Side-chain substitutions in a minibinder against UreE

The target was the urease accessory protein UreE from Alphaproteobacteria.

Target sequence: MLKIDHIIGSVSDAALHDRIHDLEHAHAVDFLLLPRQDLSRRRFRSSSEKGCDIAISLARDEQLFDGAVLMLDQHNALVVKVEAEDWLRLTPRDQSSALQVGFHAGNLHWRVRFDGDDLLVAVERELQSYTDRIDTLIKDGSVKAQFERGAVNG

Starting binder sequence: MLRLIAQAMYVVYRESGRFGEELTPEELEEILEVFRESGDDFEEFLRRVRELLEEIRRRRRRR

This is the structural model for those sequences.
């Protein structure tokens, strides 16, 4: 079990970039794949993509992020990779449209986030299964729907 | 402002289970009137929407 009590840095750091790049070419970079909601966790146990048992115990002033380097030596690195999530952004134009979008999303138990006046729906099934439920609202311009592909890590 | 109404409707219908009946135009307007009267007070709007939806369900059962 690998115990992690601090973040070494980012894959984007100039001091780390070349080392991580070289290890990646040697297939020596392992990943801890986390959903975005887990980035705020500071104490937990998980398994890396290569099957290493990882125990995270970070100080309260640290937070996980995409590209966080958790372990780095001459032969191996462990890097946080955030799961790609696809989102459907819904922007209602008026109160009636906002009411109806909220009703549909709640009634259908969609997983959502609110971003200003926008509703972000996690696309966990075929996209059309979501847009079909609000098709009338999209077609008459009451709601703007934008598909947002999540970040691809790798 | 639009977030408040969307968020309240989401919360209420997520609580009441799946496949709730769609609102009639008249019922939709009743909810919008409650929103106008509540202003930016999310908790008051949520409380009043819950009460109104219970009344709507009683009306539908009685017909």
């Amino acid at each position: 079990m690998l115990k992690i009590d601090h973040i070494i840095g980012s894959v984007s750091d100039a001091a780390l970039h070349d080392r991580i790049h070289d290890l990646e070419h040697a297939h020596a970079v392992d990943f801890l794949l986390l959903p975005r909601q887990d980035l705020s966790r500071r104490r937990f146990r998980s398994s890396s993509e290569k099957g290493c048992d990882i125990a995270i115990s970070l100080a309260r002033d640290e937070q996980l992020f995409d590209g966080a380097v958790l372990m780095l030596d001459q032969h191996n690195a462990l890097v946080v990779k955030v799961e790609a999530e696809d989102w459907l952004r819904l922007t209602p134009r008026d109160q009636s449209s906002a009411l109806q979008v909220g009703f549909h999303a709640g009634n259908l138990h969609w997983r959502v986030r609110f971003d200003g006046d926008d509703l972000l729906v996690a696309v966990e099934r075929e996209l059309q299964s979501y847009t079909d439920r609000i098709d009338t609202l999209i077609k008459d311009g009451s709601v703007k729907a934008q598909f947002e592909r999540g970040a691809v890590n790798g | 402002m639009l977030r408040l109404i969307a968020q309240a409707m989401y919360v209420v219908y997520r609580e009441s289970g799946r496949f709730g009946e769609e609102l009639t135009p008249e019922e939709l307007e009743e909810i919008l009137e409650v929103f106008r009267e509540s202003g930016d007070d999310f908790e008051e709007f949520l409380r009043r929407v819950r009460e109104l939806l219970e009344e709507i369900r009683r009306r539908r059962r009685r017909r």

All structures and changes in binding described here were predicted by computer, not measured.

1. The first design carried I5Q in the binder's first helix, where Ile5 lay against Gln95, Ala98 and Leu99 of a target helix. Relative to the starting sequence, I5Q made it a far poorer predicted binder. No reliable complex emerged, plausibly because a polar amide suited this largely nonpolar patch badly. The starting binder remained the parent sequence, the best so far and the basis for the next substitution.

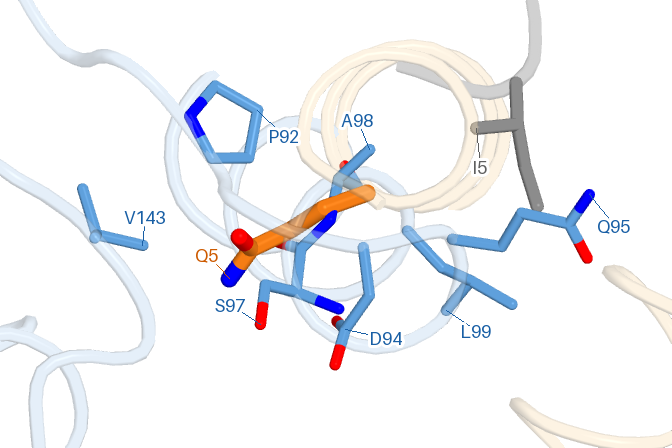
I5Q near target Gln95, Ala98 and Leu99, with the old side chain gray, the new one orange and target residues blue. The close-ups each come from a single predicted structure, whose polar contacts are dashed; a bond that most other predictions lack is treated as absent in the text.

2. Y13W replaced a first-helix tyrosine that touched target Phe103, Gly106 and Asn107. Predicted binding strength seemed lower than for the parent sequence. Tryptophan reached the same residues, so the contacts did not explain the loss, although its larger ring may have fitted less comfortably.

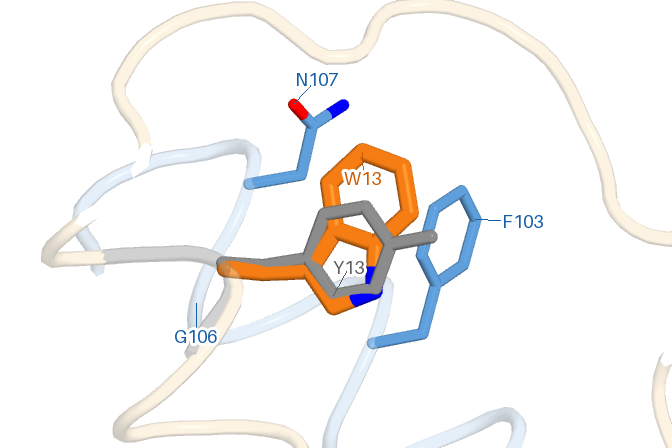
Y13W beside target Phe103, Gly106 and Asn107.

3. F35H altered the binder's second helix, where Phe35 rested on target Gln95. Compared with the parent sequence, it produced much looser binding in the model. The variant could not be placed with confidence. The smaller, more polar ring may have weakened packing against the target or within the binder.

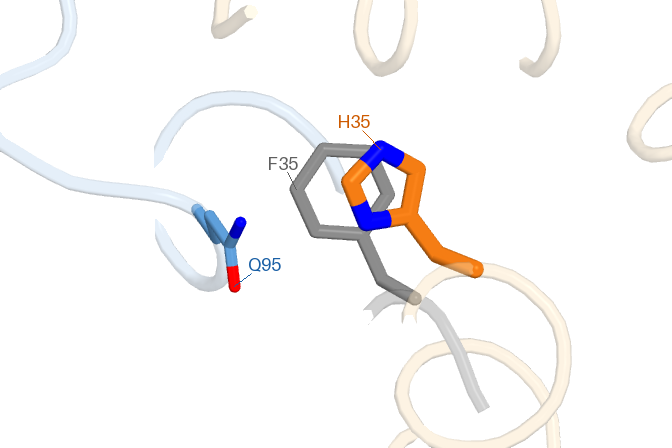
F35H beside target Gln95.

4. E21Q changed a binder loop glutamate that only grazed target Phe103. The prediction was that it probably left the binder holding the target less tightly. Glutamine made the same marginal contact, which suggested that the lost negative charge mattered, though no specific contact accounted for this.

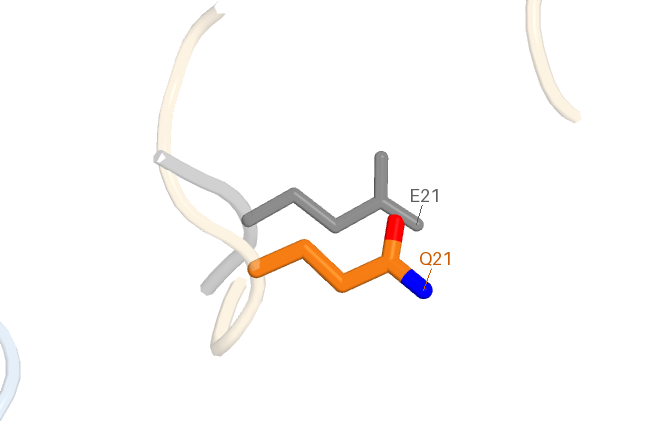
E21Q in the binder, with no target residue near enough to be drawn.

5. L2I exchanged leucine for its isomer early in the first helix, where Leu2 nestled among target Pro92, Asp94, Gln95, Ala98 and Asp117. Adding L2I was expected to make binding far weaker. No dependable bound arrangement was found. Since both side chains are hydrophobic, the likely cause was shape: isoleucine branches closer to the backbone.

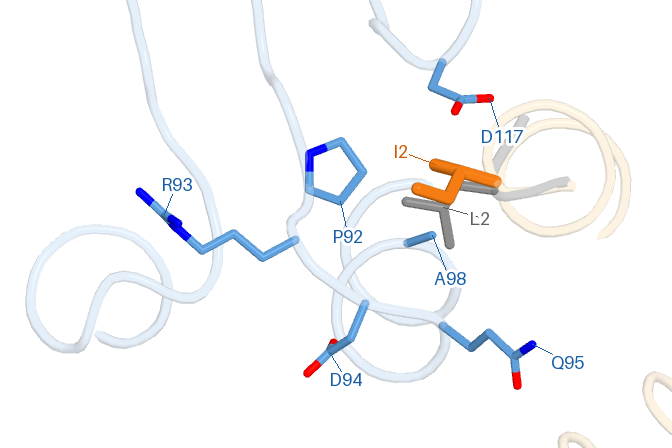
L2I among target Pro92, Asp94, Gln95, Ala98 and Asp117.

6. L2T put threonine in place of the same leucine, between the target's helix and its Asp117 loop. Benchmarked against the parent sequence, the variant ranked far lower for predicted binding. Its placement was again uncertain. Threonine branches like isoleucine and is also smaller and more polar, reinforcing the inference that this site suited leucine's shape.

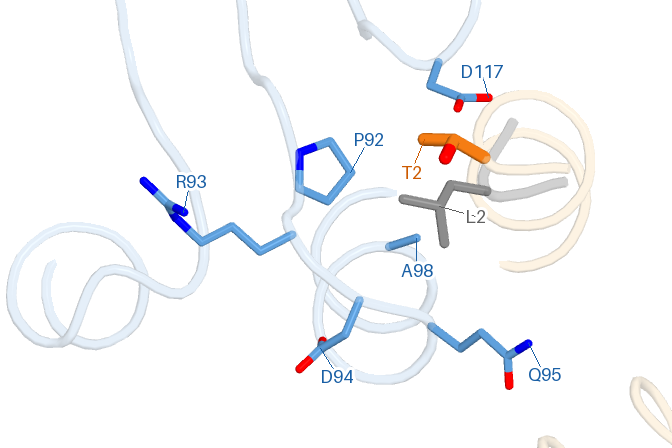
L2T among target Pro92, Asp94, Gln95, Ala98 and Asp117.

7. G17R introduced arginine at a binder loop glycine that brushed target Asn107 and His109. Relative to the parent sequence, it made the protein a much poorer binder in the calculation. No trustworthy complex was obtained. The turn out of the first helix may have needed glycine's flexibility, or lacked room for a long, charged side chain.

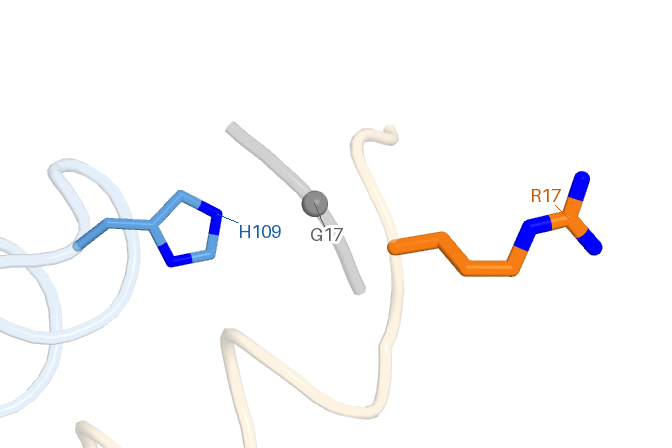
G17R near target His109.

8. L23P replaced a binder loop leucine that scarcely reached target Leu99. Compared with the parent sequence, it produced tighter predicted binding. Pro23 settled against target Phe103, while the binder lost Met9's contact with that ring, an Arg14 hydrogen bond to target His109, and the Phe19 backbone hydrogen bond to target Asn107. Proline often packs well on aromatic rings and also stiffens loops, which may have outweighed those losses. L23P was carried into the parent sequence.

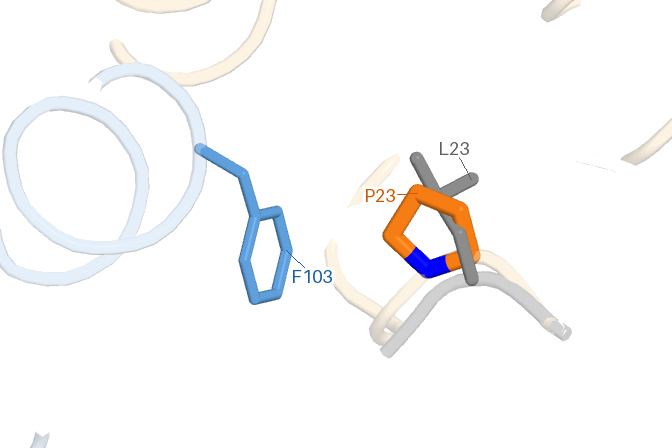
L23P beside target Phe103.

9. E21D shortened the binder's Glu21, still at the fringe of target Phe103. Computed binding was probably about as tight as before. Aspartate likewise made little contact. Taken with E21Q, this suggested that negative charge mattered more here than length. The parent sequence kept glutamate.

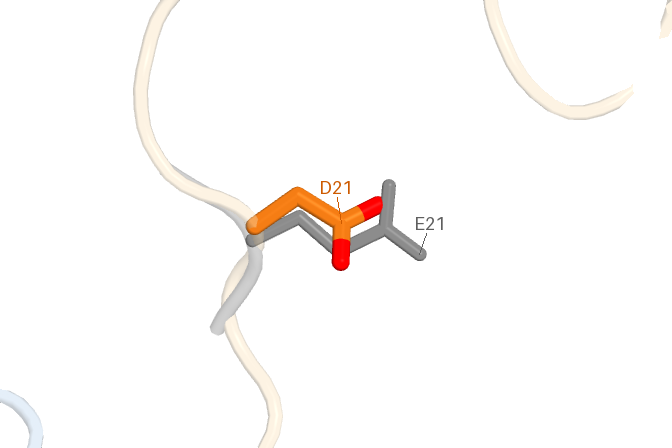
E21D in the binder, with no target residue within drawing range.

10. P23A substituted alanine for the binder proline lying against target Phe103. Adding P23A was expected to weaken binding. Ala23 had no lasting contact with the target, although binder Arg14 regained its hydrogen bond to target His109 and binder Glu22 reached target His104. Proline had now outperformed both leucine and alanine, implying that its benefit came from its ring rather than simply from removing leucine. Pro23 stayed.

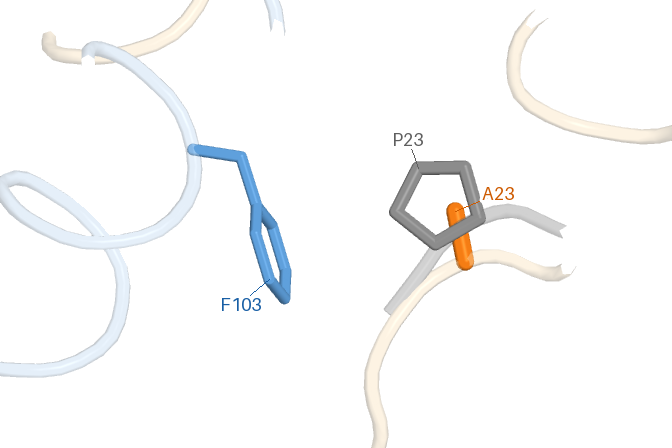
P23A near target Phe103.

11. Q7L changed a first-helix glutamine that leaned on Phe114 in a target strand. Benchmarked against the parent sequence, the variant ranked far lower for modelled binding. Leu7 still touched Phe114, and binder Ala6 now did too, so the contacts left the result unexplained. An aromatic neighbor did not guarantee that a more hydrophobic side chain would help.

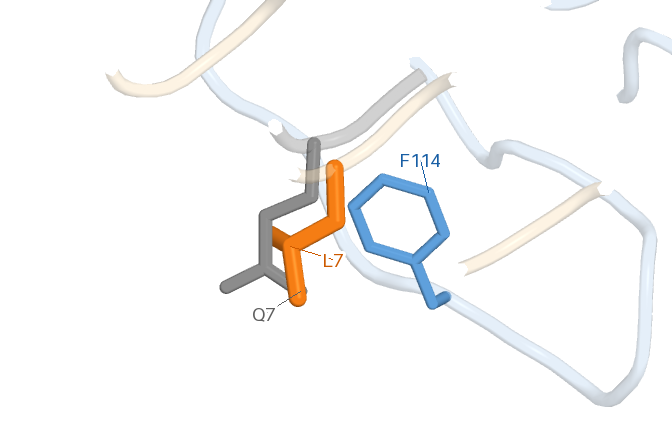
Q7L beside target Phe114.

12. S16M enlarged a serine at the end of the first helix that had no consistent target contact. Relative to the parent sequence, it gave a far poorer predicted binder. Met16 also stayed clear of the target. Elsewhere, binder Tyr10 gained target Phe114, while binder Leu32 and Phe35 lost target Ser96 and Gln95, respectively. The added bulk may have shifted how the helices sat.

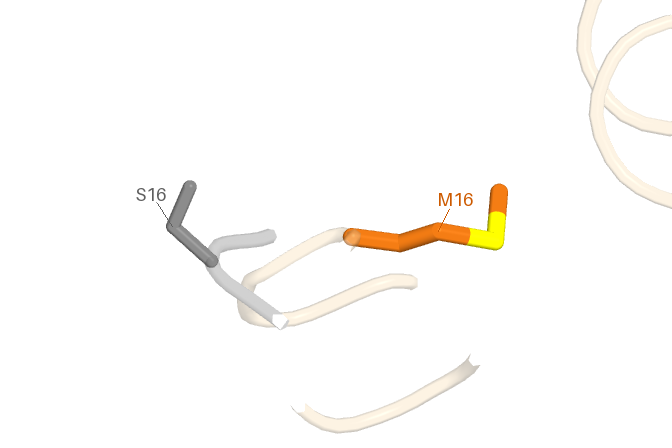
S16M in the binder, with no target residue close enough to appear.

13. L28I altered a second-helix leucine that, in the parent sequence, touched target Leu99 and Gln100. Predicted binding strength appeared higher than for that parent. Ile28 kept both neighbors and also reached target Ser96, although binder Leu32 lost Ser96 and binder Phe35 lost target Gln95. Branching near the backbone, disfavored at binder position 2, apparently fitted this stretch of the target helix well. L28I joined L23P in the parent sequence.

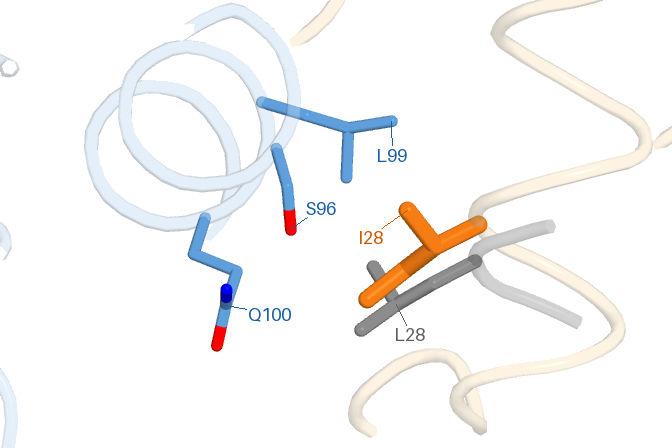
L28I beside target Ser96, Leu99 and Gln100.

14. E22P placed proline at a binder loop glutamate that lay against target Phe103. Compared with the parent sequence, it produced roughly equivalent computed binding. Pro22 preserved that contact. Target Asn107 regained its hydrogen bond with the backbone of binder Phe19 but lost contact with binder Tyr13, changes that may have cancelled out. The substitution was not retained.

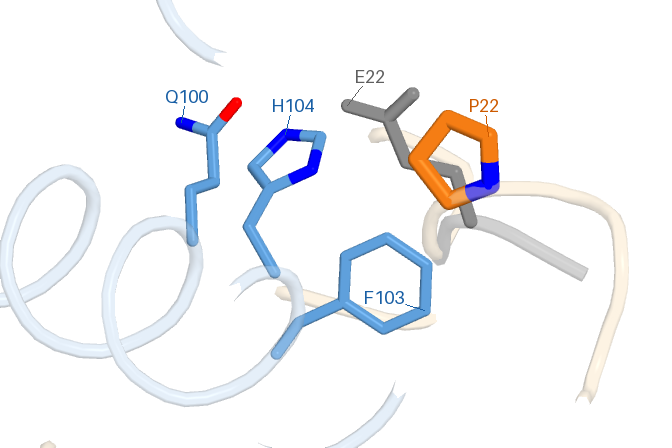
E22P near target Gln100, Phe103 and His104.

15. M1Y replaced the binder's first residue, a methionine that skimmed target Asp117. By the prediction, it probably left the binder less tightly bound. Tyrosine remained just as peripheral, and the contacts offered no reason for the decline.

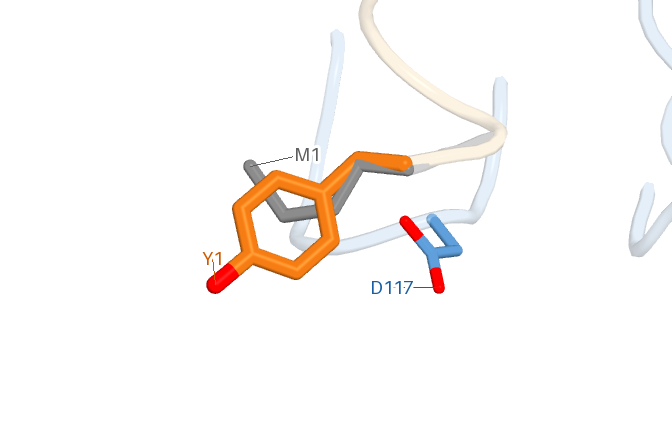
M1Y near target Asp117.

16. G20V added a branched side chain to a binder loop glycine whose backbone formed a hydrogen bond with target Asn107. The substitution was expected to make little difference to binding. Val20 had no persistent target contact, suggesting that the hydrogen bond contributed little or that its loss was offset. The parent sequence kept glycine.

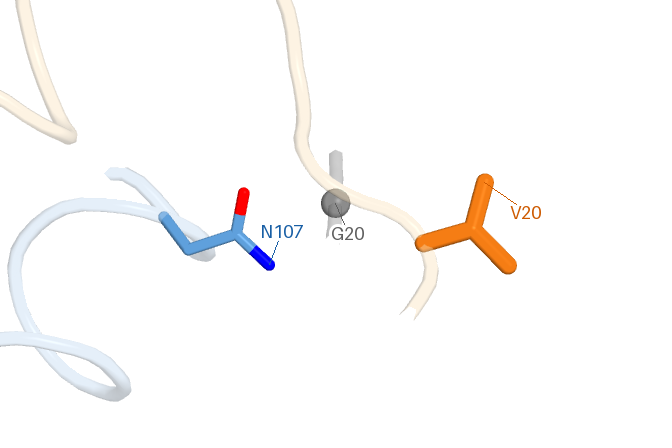
G20V near target Asn107.

17. E51A removed a charge from the binder's third helix, where Glu51 made no regular contact with the target. Benchmarked against the parent sequence, the variant ranked about equally for predicted binding. Alanine also lay outside the interface, which probably explained the tolerance. It was not carried forward.

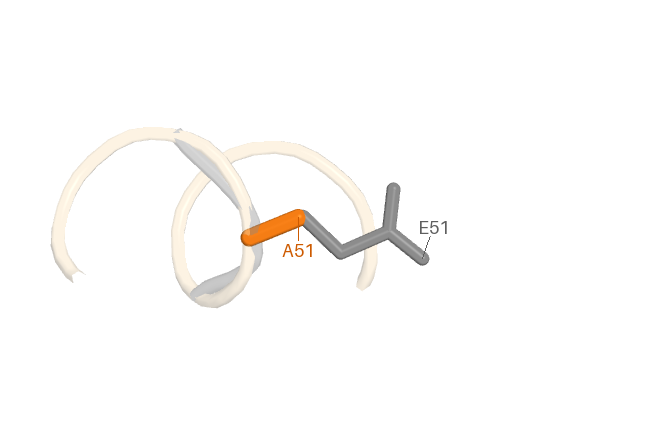
E51A in the binder, with no target residue near enough to be shown.

The best design combined L23P and L28I and was predicted, with a confidently modelled interface, to bind far better than the starting binder.

Final binder sequence: MLRLIAQAMYVVYRESGRFGEEPTPEEIEEILEVFRESGDDFEEFLRRVRELLEEIRRRRRRR

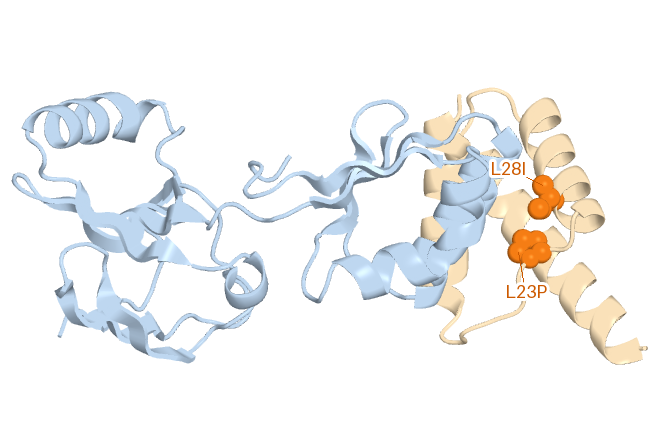
The whole final complex, with the target pale blue, the binder pale orange and side chains that differ from the start as orange spheres.

For this target, the predictions favored a binder that covered the helix from Gln95 to Asn107 with closely fitted, mostly nonpolar side chains. Around target Gln95, Ala98 and Leu99, they preferred leucine at binder position 2 and isoleucine at positions 5 and 28. At target Phe103, they preferred binder Tyr13 to tryptophan and Pro23 to leucine or alanine, while target Phe114 was better served by binder Gln7 than by leucine. Binder Ala6, Met9, Ile31 and Leu32 added packing, and Arg3, Tyr10 and Arg14 formed hydrogen bonds with target loops, but none of these was varied.

At the margins, the predictions favored keeping the binder's Met1 and Phe35, small residues at positions 16 and 17, and an acidic residue at 21. Positions 20, 22 and 51 tolerated the substitutions tried. The changes most strongly disfavored were polar replacements at binder positions 2, 5 and 35, branching near the backbone at 2, leucine at 7, and long side chains at 16 and 17.